# Substitutions at the interface of a nanobody and a glycosyltransferase

The target is a glycosyltransferase from *Ligilactobacillus agilis*.

Target sequence: MANLLALCPYVAYRNEQLLKDCVLIPYTFMTHLGYDVTVMTAQKEEFTYLDQLPGLKLDIVPTCPLEQWADYLVTYLKDYSKDIDVLFLFGMYGTYYPVVKYFKEHYRGKIILKADANSQWVGELINPSTPPYDYLIKNCDIISCEGSAMQNYLAKKWRRPVELIRNGSLKRDFNL

Starting nanobody, numbered sequentially along the chain: EVQLVESGGGLVQAGGSLRLSCVASGIDVSKATLAWYRQPPGNERDWVATIIRDKAFYADSVKGRFTVSRDNAKNTLYLQMNSLEPEDTATYYCWDQRQRIWGQGTLVTVSS

Backbone model:
Amino acid sequence: MANLLALCPYVAYRNEQLLKDCVLIPYTFMTHLGYDVTVMTAQKEEFTYLDQLPGLKLDIVPTCPLEQWADYLVTYLKDYSKDIDVLFLFGMYGTYYPVVKYFKEHYRGKIILKADANSQWVGELINPSTPPYDYLIKNCDIISCEGSAMQNYLAKKWRRPVELIRNGSLKRDFNL
Amino acid sequence: EVQLVESGGGLVQAGGSLRLSCVASGIDVSKATLAWYRQPPGNERDWVATIIRDKAFYADSVKGRFTVSRDNAKNTLYLQMNSLEPEDTATYYCWDQRQRIWGQGTLVTVSS
């Protein structure tokens, strides 16, 4: 049985819609591919969909200050007792650099990174030649985004394939 | 069965110190992911500190004043609270992240 761990540390406090992707994408791996799925999130508000997603494991972690998050996430992975066939990262954040580095050194699984931000923000702030983003862009097995214009823009800018995973339409995209 | 029992709460003057204890049974404190949360009167529970393996993590509001530690021989988690402020008044809870088990809480009141 394959294991998926989804890391969604920044999504939990923004709004309910962002949590849909953080839950629905991993849940599709469970329902369509038989994965054992754990979602890690710092959600403080009531997560009203959990009862409708039987078998999904939710690990609620503290909202760490930004400067502690990278170390927290690496420590979390070091303490994680199960093998990880898929590491699913929500957002393109520099704090994922030591996480991806640690995973690549200690696991054989695949890394999927969903750049879940609007095209202007991601295109303006993420320089593909600047650490740590150059490392993340090169070392994630799949990078995805939510729109076809963004997909084309990022694939050219990052010089790699970028997969399309739309918000709220993931079930069709995964047709797993 | 996992149980967490907090103790050491009480009334303390601002600027004072207090040490809280969380005695665990049914788990090995040396291997667990354990945390302290606090609930100020009339408010939601707020994260205070977490210990995972050999590392501790702190909320900004307590960093530098509070220290979390373990005593493996006593299977106990501690929270050392220094330079206490009235804003630290709360019921403090021990939490096992993986078991999703709360202790009963211990009340800390910081008077001015």

All structures and outcomes described here come from computation, and none has been measured experimentally.

## CDR2 and the target helix

The first mutant changes binder phenylalanine 57 to valine and comes out far behind the starting design, the initial reference, in the prediction. Phe57, in CDR2, lies against Asp71, Tyr72 and Thr75 on a target helix. With valine, no reliable binding arrangement emerges, which suggests that a short, branched side chain cannot stand in for the ring.

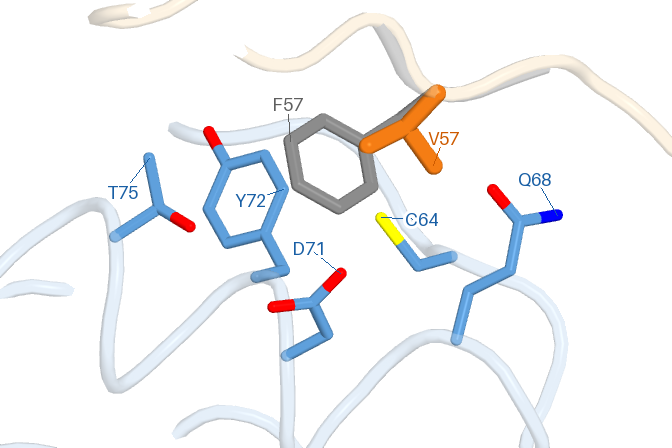
Phenylalanine 57 to valine, overlaid on the reference pose, with the old side chain in gray, the new one in orange and target residues, including Asp71, Tyr72 and Thr75, in blue. Throughout, dashed lines are the polar contacts of just the one model drawn; the description keeps to bonds found in a majority of the models.

Changing the neighbouring tyrosine 58 to tryptophan increases predicted affinity. Either residue hydrogen bonds to target Gln68 through the backbone, so the direct contact does not explain the gain. In CDR3, binder Gln97 gains contact with target Ile60, while binder Arg100 loses its hydrogen bond to the backbone of target Leu58. This mutant becomes the reference.

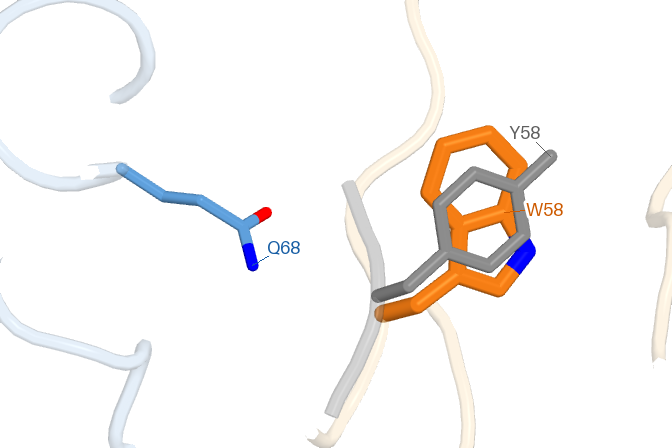
Tyrosine 58 to tryptophan, beside target Gln68.

Substituting isoleucine 52 to methionine in CDR2 is predicted to boost binding. Ile52 rests against target Tyr72, Thr75 and Asp79, and methionine keeps these partners while adding Tyr76, probably because its flexible, unbranched chain reaches further. Binder Arg53 also gains contact with target Thr75, although binder Phe57 loses contact with target Gln68. Met52 is carried forward.

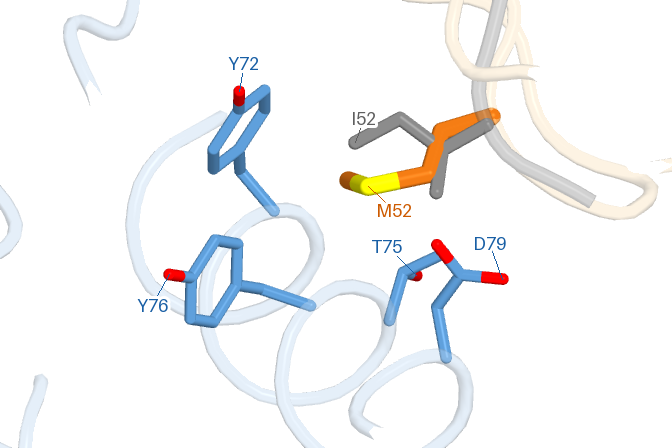
Isoleucine 52 to methionine, with target Tyr72, Thr75, Tyr76 and Asp79.

The next mutant combines arginine 53 to tryptophan, alanine 56 to tyrosine and phenylalanine 57 to leucine in CDR2 with arginine 98 to tyrosine in CDR3, and predicted affinity falls steeply. In the reference, binder Arg53 and Phe57 lie along the helix, Ala56 grazes target Gln68, and Arg98 forms a salt bridge with target Asp79. The mutant cannot be placed on the target with confidence. Losing the ring or the salt bridge could be responsible, as could the added bulk, but these effects cannot be separated.

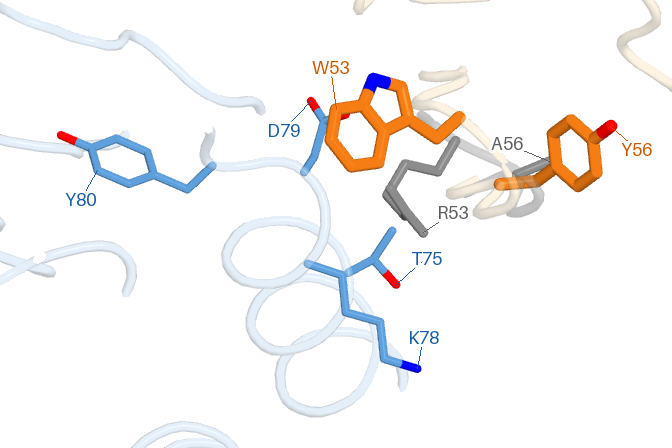
Arginine 53 to tryptophan and alanine 56 to tyrosine, overlaid on the reference pose near target Thr75, Lys78, Asp79 and Tyr80.

Arginine 53 to leucine, made alone, leaves predicted affinity essentially unchanged. Leucine covers target Thr75, Lys78 and Asp79 as arginine does, but lacks its hydrogen bond to the Lys78 backbone. The useful part of arginine here therefore seems to be its aliphatic stem. The reference keeps Arg53.

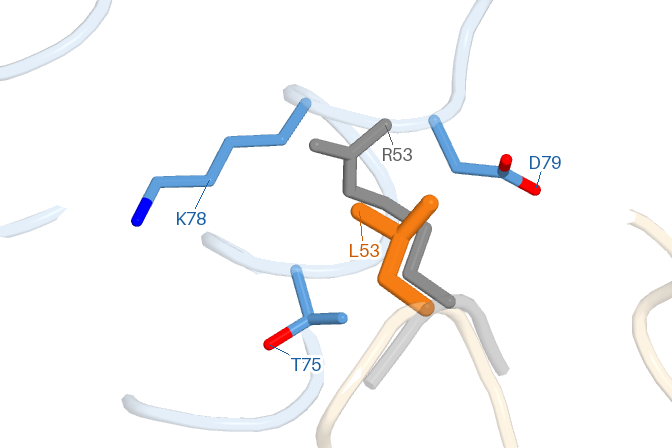
Arginine 53 to leucine, with target Thr75, Lys78 and Asp79.

A mutant changing methionine 52 to phenylalanine is expected to be a much weaker binder. The ring meets the same target residues as methionine, but the surroundings change. Hydrogen bonds from binder Thr33 to target Asp79 and from binder Arg53 to the target Lys78 backbone disappear, as does contact between binder Lys55 and target Thr75. Although Arg53 gains a salt bridge with Asp79, the rigid ring appears to disturb the fit of its neighbours.

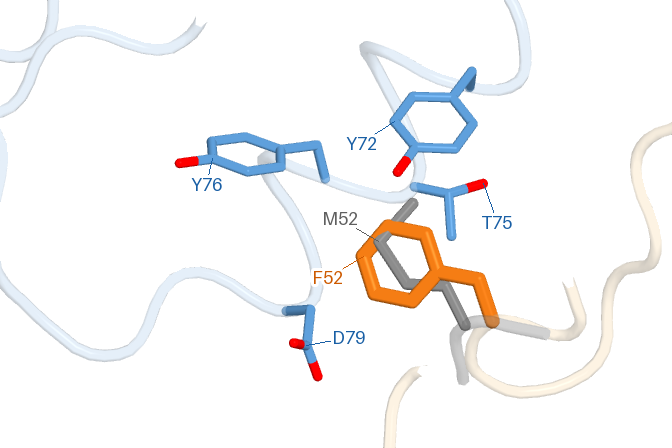
Methionine 52 to phenylalanine, with target Tyr72, Thr75, Tyr76 and Asp79.

Phenylalanine 57 to tryptophan is predicted to diminish binding greatly. The indole stays against target Tyr72 and Thr75, extends to Cys64 and Gln68, and hydrogen bonds to Asp71. Binder Arg53 and Arg98 also gain polar contacts with target Asp79. However, binder Lys55 loses contact with Thr75, and binder Glu44 approaches the like-charged target Glu45. These changes do not clearly account for so large a loss, though the bigger ring may be hard to accommodate.

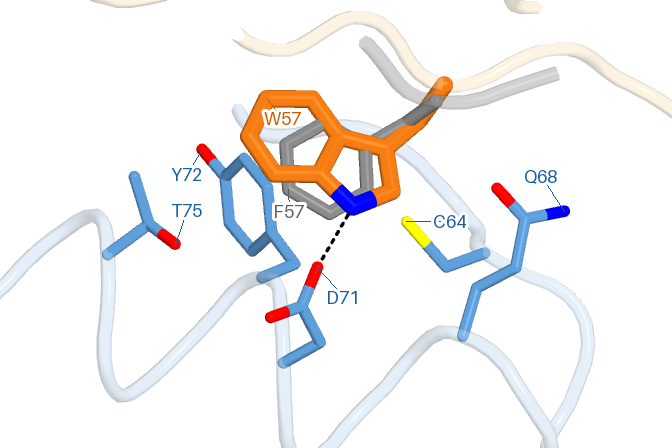
Phenylalanine 57 to tryptophan, with target Cys64, Gln68, Asp71, Tyr72 and Thr75.

## CDR3 and CDR2 across the strand and helix

With glutamine 97 changed to arginine in CDR3, the mutant comes out about level with the reference in the prediction and is not retained. Gln97 touches target Val61 and hydrogen bonds to Tyr72. Arginine instead forms salt bridges with target Asp59, on a strand, and Asp79, and leans on Tyr76. The new charge pairs may only repay the lost contacts and the cost of removing water from charged groups.

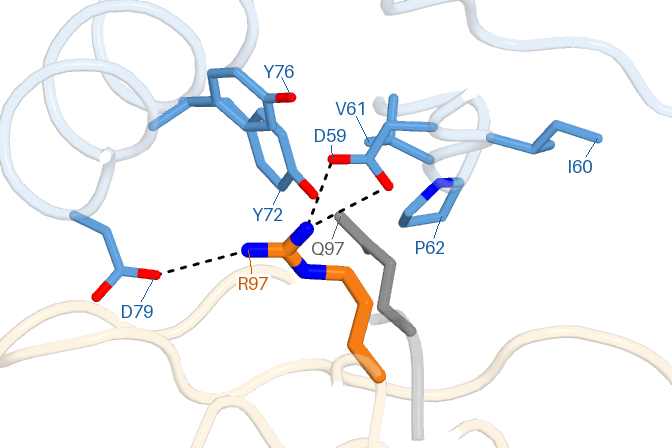
Glutamine 97 to arginine, with target residues including Asp59, Val61, Tyr72, Tyr76 and Asp79.

When arginine 53 to leucine, alanine 56 to serine, glutamine 97 to lysine and arginine 100 to lysine are combined, predicted affinity rises. Leu53 preserves the packing against target Thr75, Lys78 and Asp79, and Lys97 trades the glutamine contacts for a salt bridge with target Asp59. Ser56 and Lys100 make no persistent contact, whereas Ala56 brushes target Gln68 and Arg100 brushes target Leu58 and Ile60. The salt bridge is a plausible source of the gain, but this mutant does not isolate it. All four substitutions enter the reference.

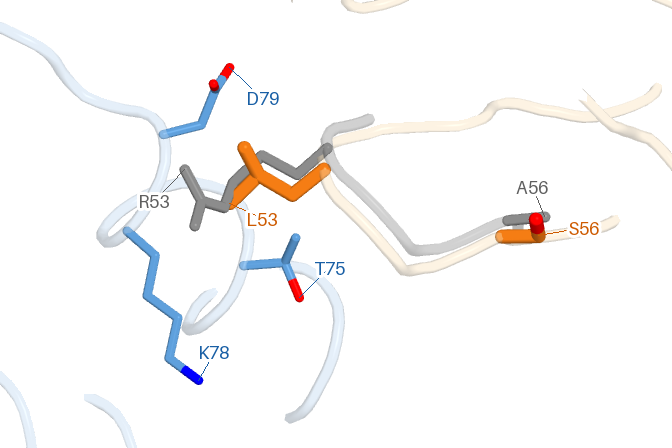
Arginine 53 to leucine and alanine 56 to serine, with target Thr75, Lys78 and Asp79.

## Position 57 and the helix face

On this background, phenylalanine 57 to arginine sharply decreases predicted affinity. Where phenylalanine sits against target Asp71, Tyr72 and Thr75, arginine yields no dependable model of the complex. A positive charge might seem suited to Asp71, but the site apparently depends more on a flat, nonpolar surface.

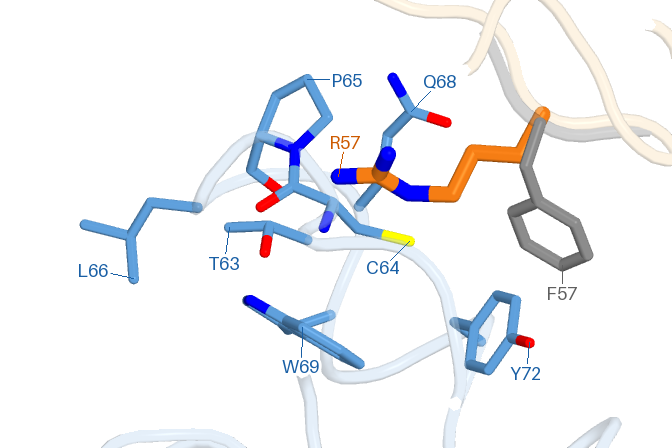
Phenylalanine 57 to arginine, overlaid on the reference pose near target residues including Cys64, Gln68, Trp69 and Tyr72.

Phenylalanine 57 to asparagine also comes out far behind in the prediction. The nanobody docks differently, with Asn57 against target Pro62 instead of the helix. This shift suggests that the phenyl ring helps to set the orientation of the whole binder.

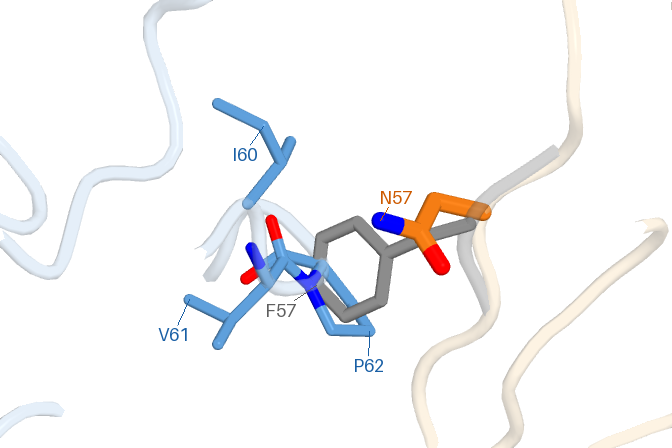
Phenylalanine 57 to asparagine, with the reference binder overlaid on the mutant pose near target Ile60, Val61 and Pro62.

Phenylalanine 57 to tryptophan, repeated in the current reference, is again expected to give a much weaker binder. Tryptophan retains the partners of phenylalanine, adds target Cys64 and Gln68, and hydrogen bonds to Asp71, while binder Lys55 once more loses contact with target Thr75. The contacts alone do not explain the size of the drop, but in both backgrounds the larger ring touches more of the target and fares worse.

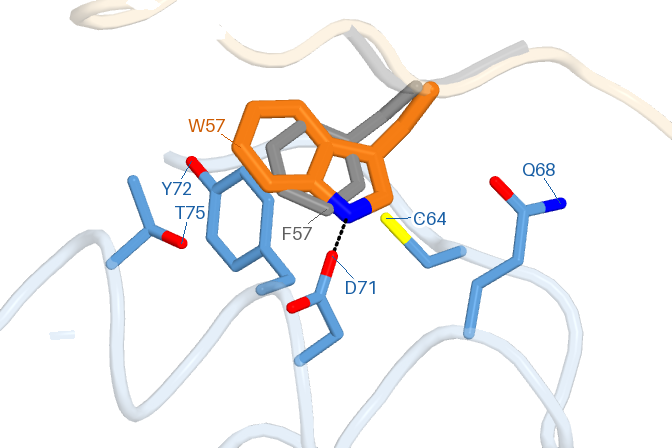
Phenylalanine 57 to tryptophan, shown among target Cys64, Gln68, Asp71, Tyr72 and Thr75.

## Position 97 and the target aspartates

Changing lysine 97 to isoleucine is predicted to diminish binding. The salt bridge with target Asp59 is lost, and isoleucine makes only glancing contact with target Ile60 and Tyr72. It seems too short to replace the charge pair with useful hydrophobic packing.

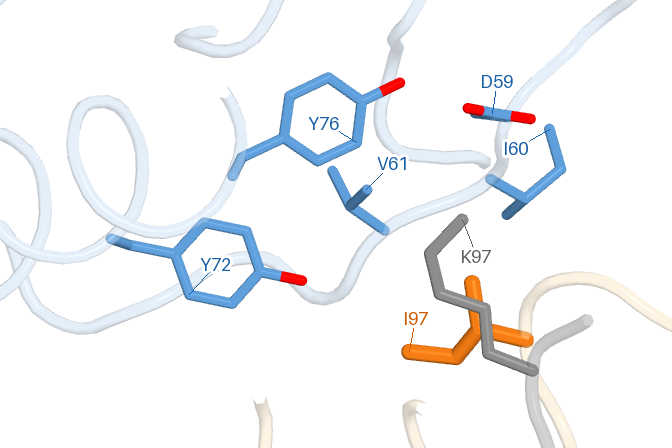
Lysine 97 to isoleucine, with target Asp59, Ile60, Val61, Tyr72 and Tyr76.

A mutant joining threonine 33 to alanine in CDR1, threonine 50 to aspartate and lysine 55 to serine in CDR2, and lysine 97 to arginine comes out behind in the prediction. Ala33 loses the hydrogen bond to target Asp79, and Ser55 gives up the salt bridge with target Asp71 and scarcely reaches Thr75. In return, Asp50 firms up a marginal contact with target Pro62 and hydrogen bonds to Tyr72. Arg97 pairs with both target Asp59 and Asp79 and lies against Val61 and Tyr76, and binder Lys100 hydrogen bonds to the target Leu58 backbone. The losses along the helix may outweigh these gains, or burying Asp50 may be costly, but no single substitution can be blamed.

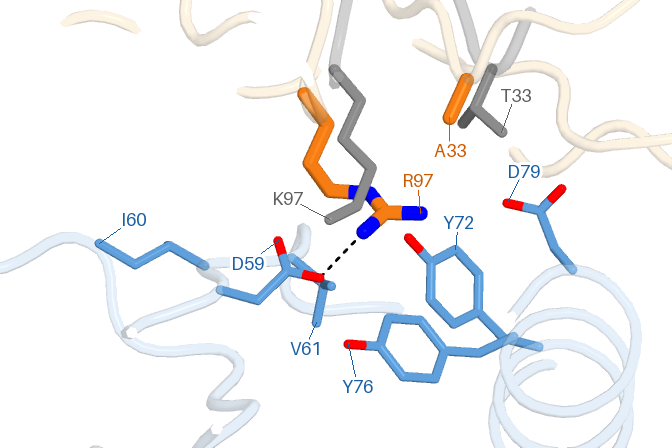
Lysine 97 to arginine and threonine 33 to alanine, with target residues including Asp59, Val61, Tyr76 and Asp79.

With lysine 97 changed to valine, predicted affinity falls. Valine cannot pair with target Asp59 and finds no other lasting contact. Together with the isoleucine result, this suggests that the position benefits from length and polarity.

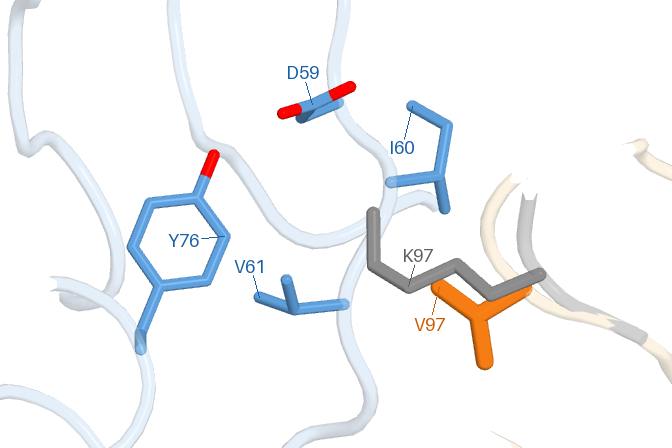
Lysine 97 to valine, with target Asp59, Ile60, Val61 and Tyr76.

## The interface as a whole

The best design carries Met52, Leu53, Ser56, Trp58, Lys97 and Lys100. It comes out far ahead of the starting nanobody in the prediction, and its interface is modelled with confidence.

Final sequence: EVQLVESGGGLVQAGGSLRLSCVASGIDVSKATLAWYRQPPGNERDWVATIMLDKSFWADSVKGRFTVSRDNAKNTLYLQMNSLEPEDTATYYCWDKRQKIWGQGTLVTVSS

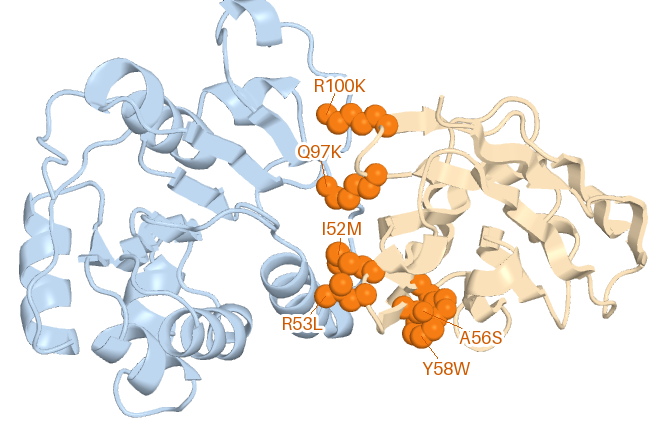
The final complex, with the target in pale blue, the binder in pale orange and side chains that differ from the start as orange spheres.

The predictions favor a binder that covers the target helix from Asp71 to Asp79 with nonpolar side chains of closely matched size. Binder position 57 calls for phenylalanine, since every smaller, larger or charged replacement tried fares much worse. Position 52 prefers flexible methionine to isoleucine or phenylalanine, and position 53 accepts either leucine or arginine. Tryptophan is preferred to tyrosine at position 58, for reasons the contacts leave open.

Around this core, the favored design meets the target's acidic residues with complementary partners: binder Lys55 pairs with Asp71, Lys97 with Asp59, and Arg98 and Thr33 with Asp79. Of these binder positions, only 97 is varied alone. In the framework, Trp47 covers target Pro62, Cys64 and Pro65, and Lys63 pairs with target Glu67, though neither is tested by substitution. The predictions argue against replacing Phe57, placing a rigid ring at position 52, or putting a short hydrophobic side chain at position 97, and against assuming that additional contacts alone make a better design.